# Changing a nanobody against a G39P-domain protein

The target is a replicative helicase inhibitor G39P N-terminal domain-containing protein from Erysipelotrichaceae. Its site is a mostly helical surface with adjoining loops, mixing nonpolar, polar and charged side chains.

Target sequence: MTKEETRDVLRVIRASYPHSFNKMSVDDKKDLLAVWSDMFVNDDPMLVMTAVKSYIRSNPSQFAPSVGQIVDLMSKLSNPNTIDADTAWNIVYKALSNSGYQAKEEFAKLPPEVQAGVGSPDQLRTWALMDVSEVQTVVMSMFKKGYSTRIKEKREFDKLPDNAKNLISGLTDSKKLTNG

Starting nanobody, 126 residues: QVQLQESGGGLVQAGGSLTLSCAVSGLISSIKIMGWFRQAPGKEREFVAAIPIGFGQTYYTDSVKGRFTISRDNAKNTVFLQMNSLKPEDTAVYYCAAEVTPGRGDSPDPDDFDYWGQGTQVTVSS

The predicted pose of the binder on its target:
């Protein structure tokens, strides 16, 4: 967003939370504009404004939203079909019925994020051949924990500014090339 | 460490029924898949039916679908093959088999099964 677009967003926030802004100095307001403009420099102003309005409408807090709260809402709005851990496990559990011999086919039908949580068709087959009670206790718990952690890490990466994402991606690619 | 013993074979007329049994003993907890295979004279051993021990969905070769049913009784450590509407082409030696180290195939393969019974003859007369 430009500084002008950022000013428009902050105007909507101030109108909705006047107490959060009534003691700010002129320099404090300039710093706020600079921080928000920088944090959203490569973001679509319509998406940012939509996230701000969503916060105002649905959040009962008397406090104005932080940058982090708006970035979180932008992530949810851009990825409305994010599969939670409980739903992901139900998808895996249904697939296990056929995974004794059809693990490759069942794995290929899984959503990509669920595939990453399972790891491989061989893993799906291994679970399908285990005791059902062990699967519904030990395997489920481990899957949900690992899945939730992976989704959280992806969301934290996606919240980074584009320059930080590009820097981290370059370091990761360099480590892959040097580590083998 | 797994022993398998088939029973229930015999002579039957076409259209008749037989139930094969496979008594399982030894290290039963190691078994992942139970199966039935058959070998007709002059032919290779072929897959008939399989049941994974875990989630238990049954698998059948196309020629026996709707006619044969594999099942197990965990309390008795016994696997069954109910054979209905028998045809002369079902004549074979029927083998019970157990898979302990799962193969990577997407279909039952005799080479993936670790333990075998001695077989029981099924003869279907015209």
């Amino acid at each position: 967003m430009t500084k002008e677009e950022t000013r428009d967003v902050l105007r909507v926030i101030r109108a909705s939370y006047p107490h959060s802004f009534n003691k700010m100095s002129v320099d404090d307001k300039k710093d706020l504009l600079a921080v928000w403009s920088d944090m959203f420099v490569n973001d679509d102003p319509m998406l940012v404004m939509t996230a701000v309005k969503s916060y105002i409408r649905s959040n009962p807090s008397q406090f104005a939203p932080s940058v982090g709260q708006i970035v979180d809402l932008m992530s949810k709005l851009s990825n409305p079909n994010t599969i939670d851990a409980d739903t992901a496990w139900n998808i895996v559990y249904k697939a296990l019925s056929n995974s004794g011999y059809q693990a490759k086919e069942e794995f290929a039908k899984l959503p990509p994020e669920v595939q990453a949580g399972v790891g491989s068709p061989d893993q799906l087959r291994t679970w399908a051949l285990m005791d059902v009670s062990e699967v519904q206790t030990v395997v489920m718990s481990m899957f949900k924990k690992g899945y939730s952690t992976r989704i959280k890490e992806k969301r934290e990466f996606d919240k980074l500014p584009d320059n930080a994402k590009n820097l981290i991606s370059g370091l990761t690619d360099s480590k892959k090339l040097t580590n083998g | 460490q797994v022993q398998l013993q088939e029973s229930g074979g015999g002579l039957v007329q076409a259209g008749g029924s037989l139930t094969l049994s496979c008594a399982v003993s030894g290290l039963i907890s190691s078994i992942k898949i139970m199966g039935w295979f058959r070998q007709a004279p002059g032919k290779e051993r072929e897959f008939v039916a399989a049941i994974p021990i875990g989630f238990g969905q049954t698998y059948y070769t196309d020629s026996v679908k709707g006619r044969f049913t594999i099942s197990r009784d965990n309390a008795k450590n016994t696997v069954f093959l109910q054979m209905n509407s028998l045809k002369p082409e079902d004549t074979a030696v029927y083998y019970c088999a157990a898979e302990v180290t799962p193969g990577r195939g997407d279909s039952p393969d005799p080479d993936d099964f670790d333990y075998w019974g001695q077989g029981t003859q099924v003869t279907v007369s015209s």

Numbering is sequential along each chain, not an antibody scheme. All structures and outcomes here are predicted rather than measured. In each round, a script changes the binding loops (CDR1 to CDR3) of the current lead, the best design so far.

## Round 1: G54L/F55Y

In CDR2, Gly54 grazes target Ala128, Met130 and Val132, while binder Phe55 rests against target Tyr93, Leu96, Ser97, Ala128, Val132 and Val135. What does enlarging both do?

Result: The variant scores below the starting design and has no reliable placement. Crowding at 54 or a hydroxyl entering a largely nonpolar patch could be responsible.

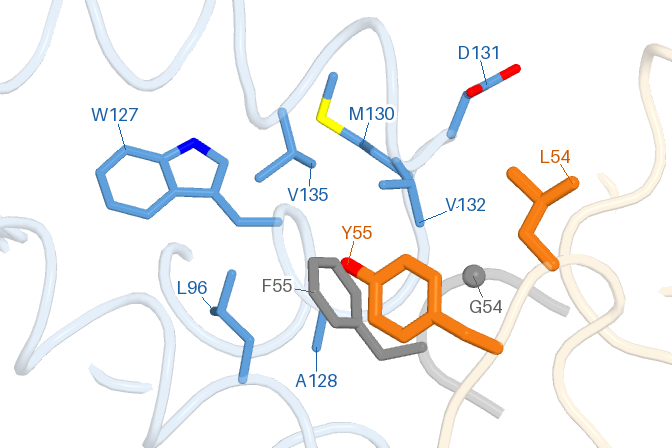
G54L/F55Y near target Leu96, Ala128 and Val132, with old side chains gray, new ones orange and target residues blue. Dashes in these pictures mark polar contacts in a single prediction; the text follows the consensus of the predictions, so the two can differ.

## Round 2: S107A

Ser107 in CDR3 brushes target Tyr101. Does removing its hydroxyl matter?

Result: The design scores level with the current lead and is not kept. Ala107 makes the same faint contact, so the hydroxyl seems dispensable.

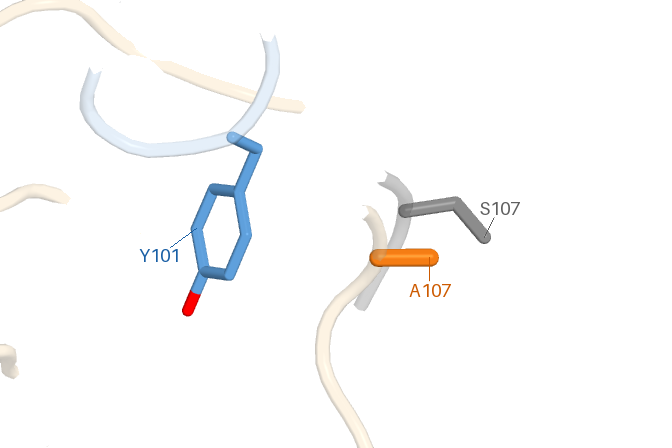
S107A beside target Tyr101.

## Round 3: E99Y/D106L

In CDR3, Glu99 lightly touches target Tyr101 and Arg125, and binder Asp106 skims the same tyrosine. How do larger, uncharged replacements fare?

Result: The pair underperforms in silico, leaving its contacts uncertain. Either acid may be useful near the target's positive charges.

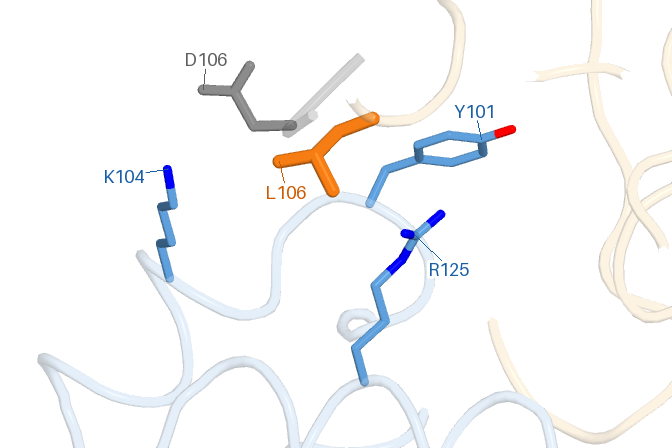
D106L laid onto the earlier design's pose, with target Tyr101, Lys104 and Arg125.

## Round 4: Q57S

Gln57 in CDR2 lies against target Ser97 and Asn98. What happens with a shorter polar residue?

Result: The two designs roughly tie, and the current lead stays. Ser57 contacts target Ser97 and hydrogen-bonds to its backbone, perhaps offsetting the lost contact with target Asn98.

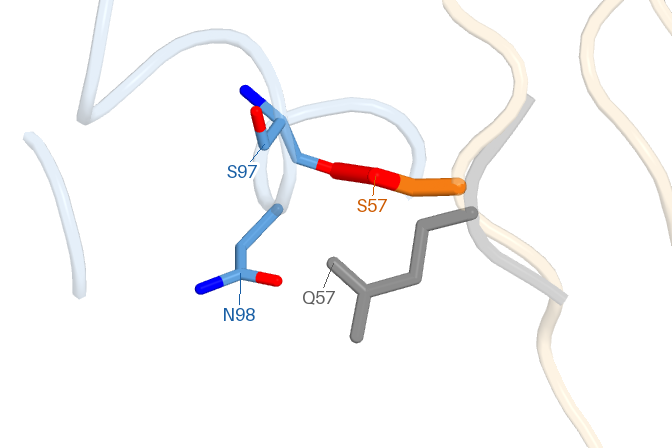
Q57S beside target Ser97 and Asn98.

## Round 5: Y59N/D106S

Tyr59 in CDR2 hydrogen-bonds to the target's Asn98 backbone and leans on its Tyr101 and Gln102. Binder Asp106 grazes target Tyr101. What follows from shrinking both?

Result: This variant scores below the current lead, with no dependable binding geometry. Losing the ring's reach, the negative charge or both may explain it.

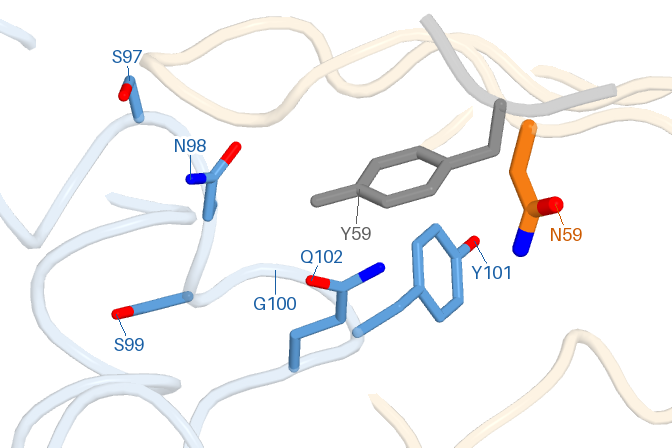
Y59N near target Asn98, Tyr101 and Gln102.

## Round 6: F55Y/Q57L

Binder Phe55 occupies the patch around target Leu96 and Val132, and binder Gln57 meets target Ser97 and Asn98. How do tyrosine and leucine compare?

Result: They underperform in silico, and no clear docking emerges. Tyr55 has now appeared in two setbacks, which casts suspicion on its hydroxyl without isolating it.

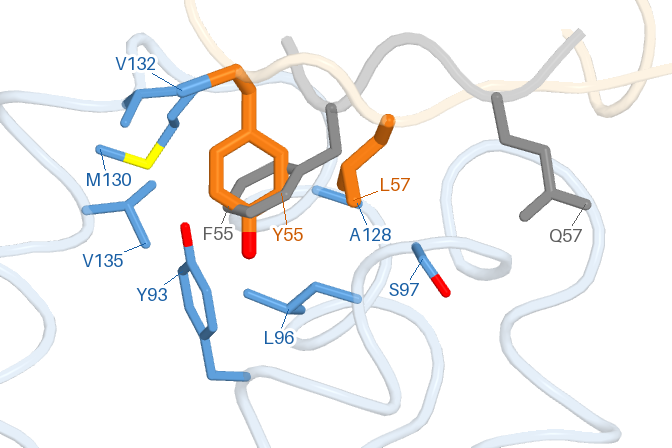
F55Y/Q57L near target Tyr93, Leu96, Ser97 and Val132.

## Round 7: G54L

Binder Gly54 just reaches target Ala128, Met130 and Val132. What does leucine do on its own?

Result: It scores below the current lead and cannot be placed reliably. The space is probably too tight for leucine, which could also account for round 1.

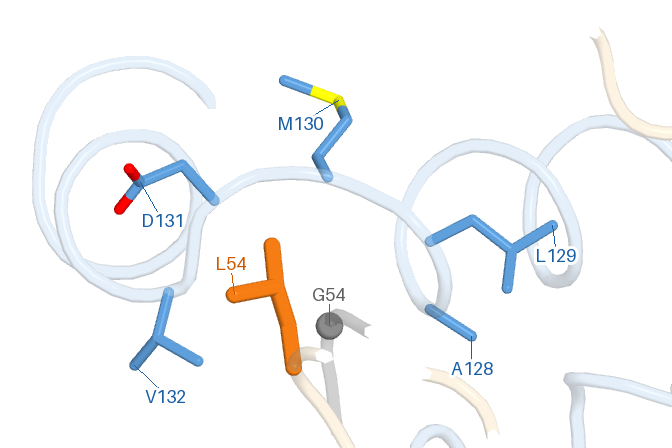
G54L near target Ala128, Met130 and Val132.

## Round 8: K32E/E99A

Lys32 in CDR1 brushes target Leu129, and binder Glu99 skims target Tyr101 and Arg125. What if the first charge is reversed and the second removed?

Result: The combination underperforms in silico, without a trustworthy arrangement. Glu99 is lost as in round 3, hinting that it matters, though Glu32 may contribute.

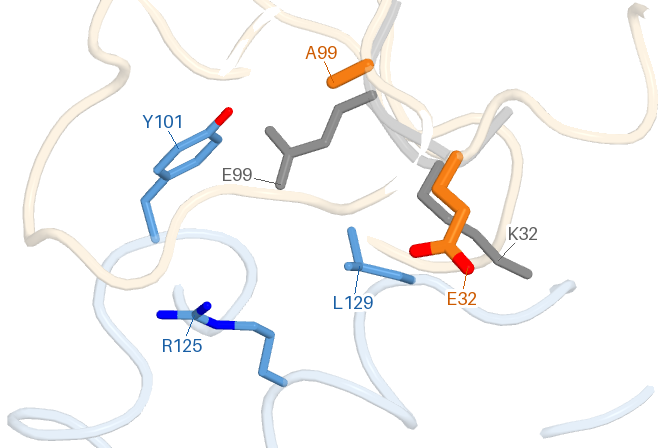
K32E/E99A with target Tyr101, Arg125 and Leu129.

## Round 9: R104K

Arg104 in CDR3 forms a salt bridge with target Asp122. How does lysine, also positive, compare?

Result: It scores about the same and is not adopted. Lys104 only grazes target Arg125, and binder Gln57 loses its contact with target Asn98. The vanished bridge apparently contributes little.

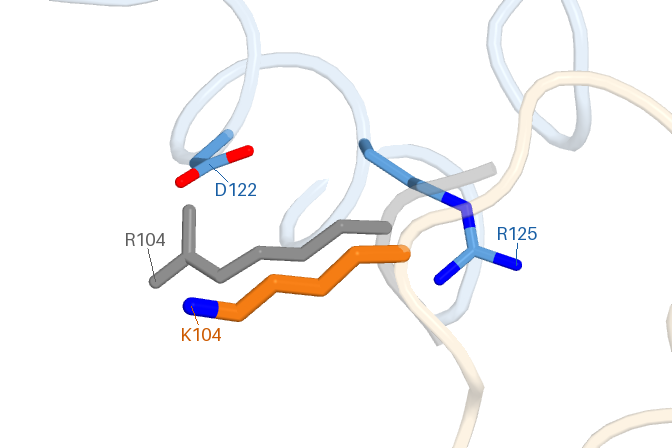
R104K with target Asp122 and Arg125.

## Round 10: G54S

Binder Gly54 makes only glancing contact with target Ala128, Met130 and Val132. What does serine do here?

Result: G54S scores above the starting design and becomes the current lead. Ser54 hydrogen-bonds to the backbone of target Met130. It seems small enough to fit where leucine does not, while supplying a polar partner.

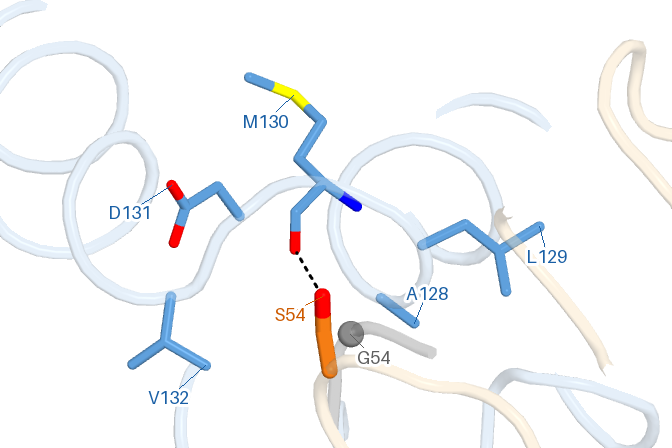
G54S near target Ala128, Met130 and Val132.

## Round 11: Q57K/S107A

Binder Gln57 rests on target Ser97 and Asn98, and binder Ser107 brushes target Tyr101. How do lysine and alanine fare together?

Result: The pair outperforms the current lead in silico, and both changes are kept. Lys57 contacts target Asn98 and hydrogen-bonds to target Gln102, while binder Ala107 still brushes the tyrosine. Round 2 suggests that lysine's long polar reach is the likelier cause, but Q57K is not tested alone.

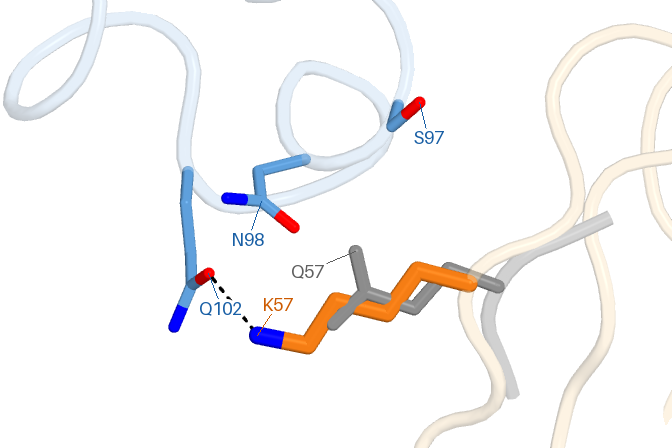
Q57K with target Ser97, Asn98 and Gln102.

## Round 12: A107F/F113I

Ala107 and Phe113 in CDR3 both lightly touch target Tyr101. What if one gains a ring and the other loses one?

Result: The design scores far below the current lead and has no convincing placement. Such faint contacts do not explain the drop, though a distorted CDR3 might.

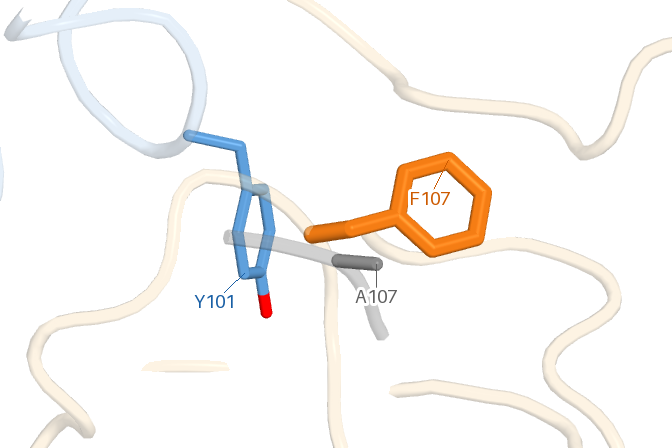
A107F beside target Tyr101.

## Round 13: S54K/D106R

Binder Ser54 hydrogen-bonds to the target's Met130 backbone, and binder Asp106 skims target Tyr101. What do two long, positive side chains do?

Result: They underperform by a wide margin in silico, with contacts unresolved. Lys54 may be too large, and Arg106 may repel target Lys104.

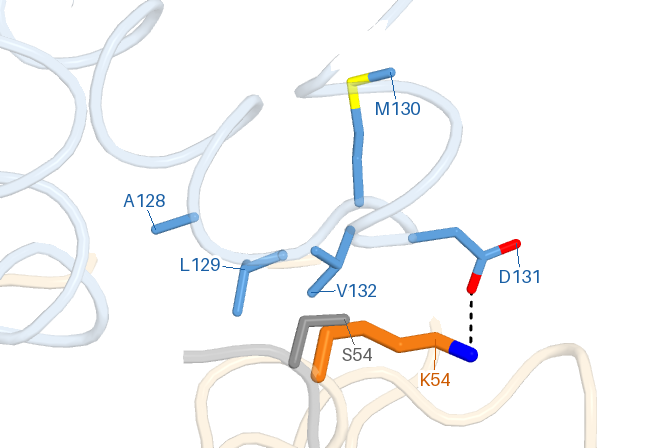
S54K near target Ala128, Met130 and Asp131.

## Round 14: D106E

Binder Asp106 grazes target Tyr101. Does lengthening this acid matter?

Result: The variant scores on a par with the current lead, so aspartate stays. Glu106 lies against target Lys104, suggesting that either acid suits this positive neighbor.

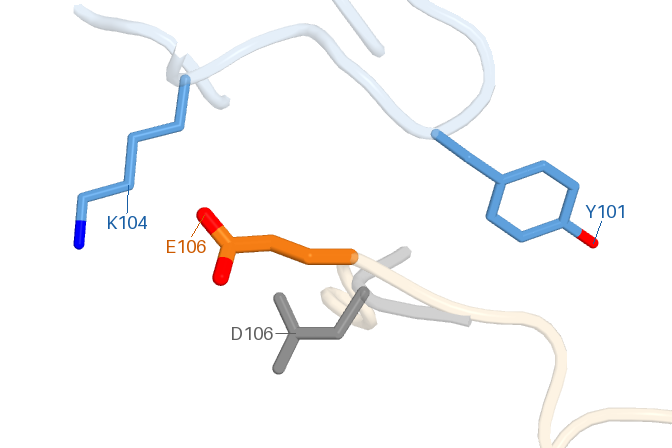
D106E with target Tyr101 and Lys104.

## Round 15: K32Q/S54R

Binder Lys32 now rests on target Leu129, and binder Ser54 bonds to the target's Met130 backbone. What if the positive charge moves from 32 to 54?

Result: Far below the current lead is where this pair scores, and its position is uncertain. Excess bulk at 54 fits the earlier rounds, although Gln32 may share the blame.

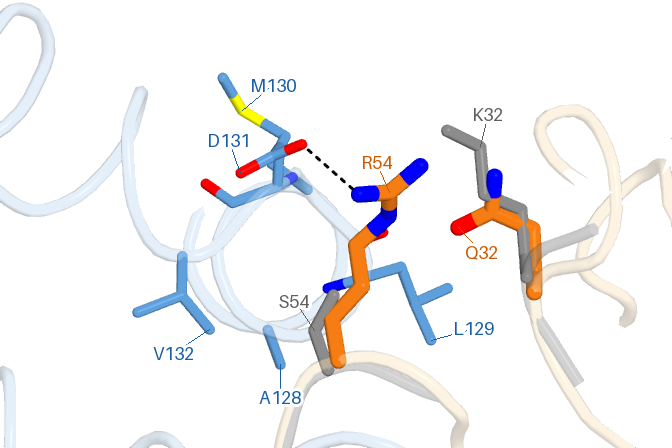
K32Q/S54R near target Leu129, Met130 and Asp131.

## Round 16: P52V

In the current lead, Pro52 of CDR2 lightly touches target Gly100 and Leu129. What comes of replacing its ring with a branched side chain?

Result: P52V outperforms the current lead in silico and is carried forward. Val52 grazes the same residues plus target Ala128. Binder Ser54 shifts its hydrogen bond from the backbone of target Met130 to that of Ala128 and settles against target Leu129. Binder Phe55 gains target Ser97 and loses target Val135. Removing proline's constraint plausibly lets the loop reseat.

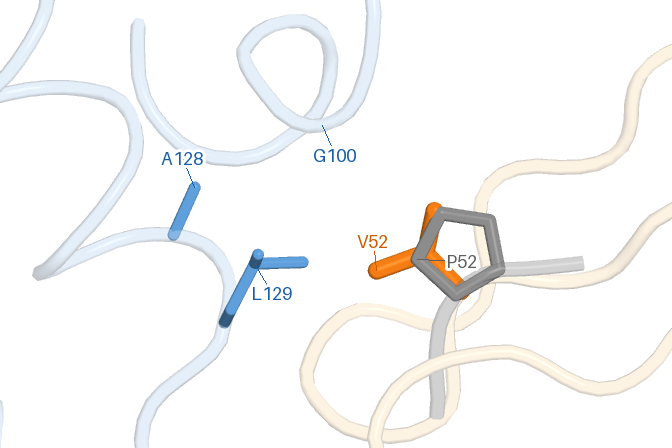
P52V with target Gly100, Ala128 and Leu129.

## Round 17: F55M/K57M

Binder Phe55 nestles among target Tyr93, Leu96, Ser97, Ala128 and Val132, and binder Lys57 hydrogen-bonds to target Asn98. How do two methionines compare?

Result: The variant scores far below the current lead, with no credible docking. Methionine offers neither a flat ring nor an amine, and either loss could be costly.

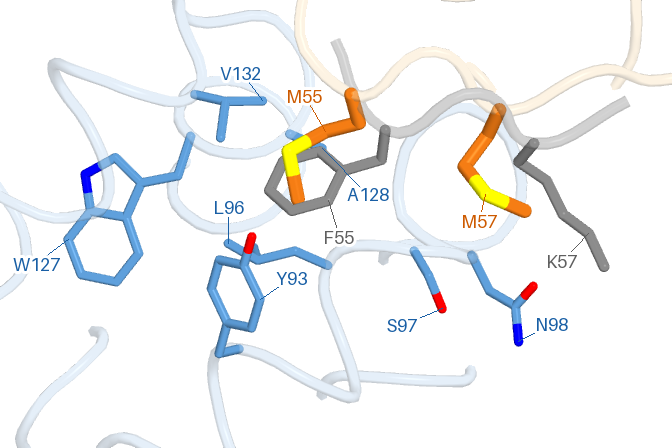
F55M/K57M near target Tyr93, Leu96, Asn98 and Val132.

## Round 18: K32Y

Binder Lys32 lies against target Leu129. What does an aromatic replacement do?

Result: It underperforms in silico and is dropped. Tyr32 still meets target Leu129, so the contacts leave the decline unexplained.

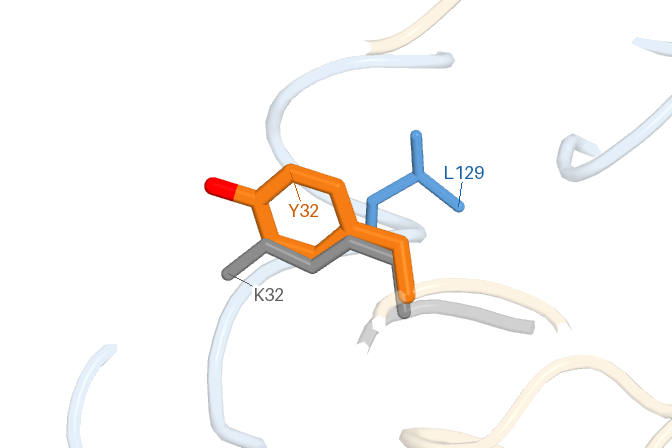
K32Y beside target Leu129.

## The final design: P52V/G54S/Q57K/S107A

The best design comes from round 16. It scores far above the start, although confidence in its predicted interface is only moderate.

Final sequence: QVQLQESGGGLVQAGGSLTLSCAVSGLISSIKIMGWFRQAPGKEREFVAAIVISFGKTYYTDSVKGRFTISRDNAKNTVFLQMNSLKPEDTAVYYCAAEVTPGRGDAPDPDDFDYWGQGTQVTVSS

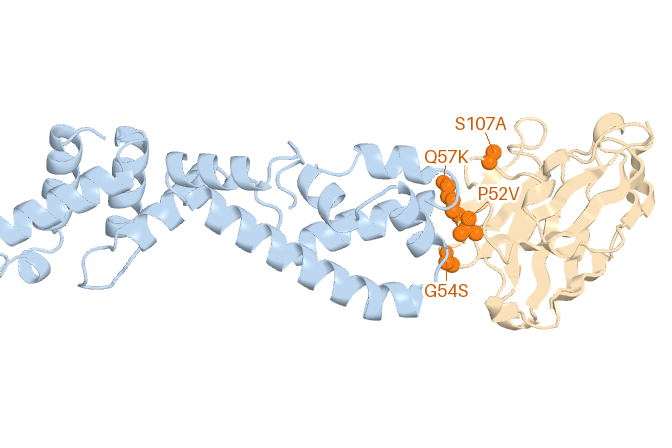
The final complex, with the target pale blue, the binder pale orange and side chains that differ from the start as orange spheres.

## What this target wants

The predictions favor a closely fitted CDR2: valine at 52, a small hydrogen-bonding serine at 54 and phenylalanine at 55 in the largely nonpolar patch. A polar residue at 57, lysine in the best design, joins binder Tyr59 in hydrogen-bonding to target Asn98.

Around this core, binder Lys32, Ile33 and Pro102 cover target Leu129, while binder Ile33, Tyr59 and Pro108 meet target Tyr101. The backbone of binder Gly103 hydrogen-bonds to target Arg125. Acids appear to suit binder positions 99 and 106, which form modelled salt bridges with target Arg125 and Lys104, respectively.

The predictions most directly disfavor bulk at 54 and tyrosine at 32. Paired changes also argue, less certainly, against replacing Phe55 or Tyr59, making 57 nonpolar, removing either acid, or combining A107F with F113I.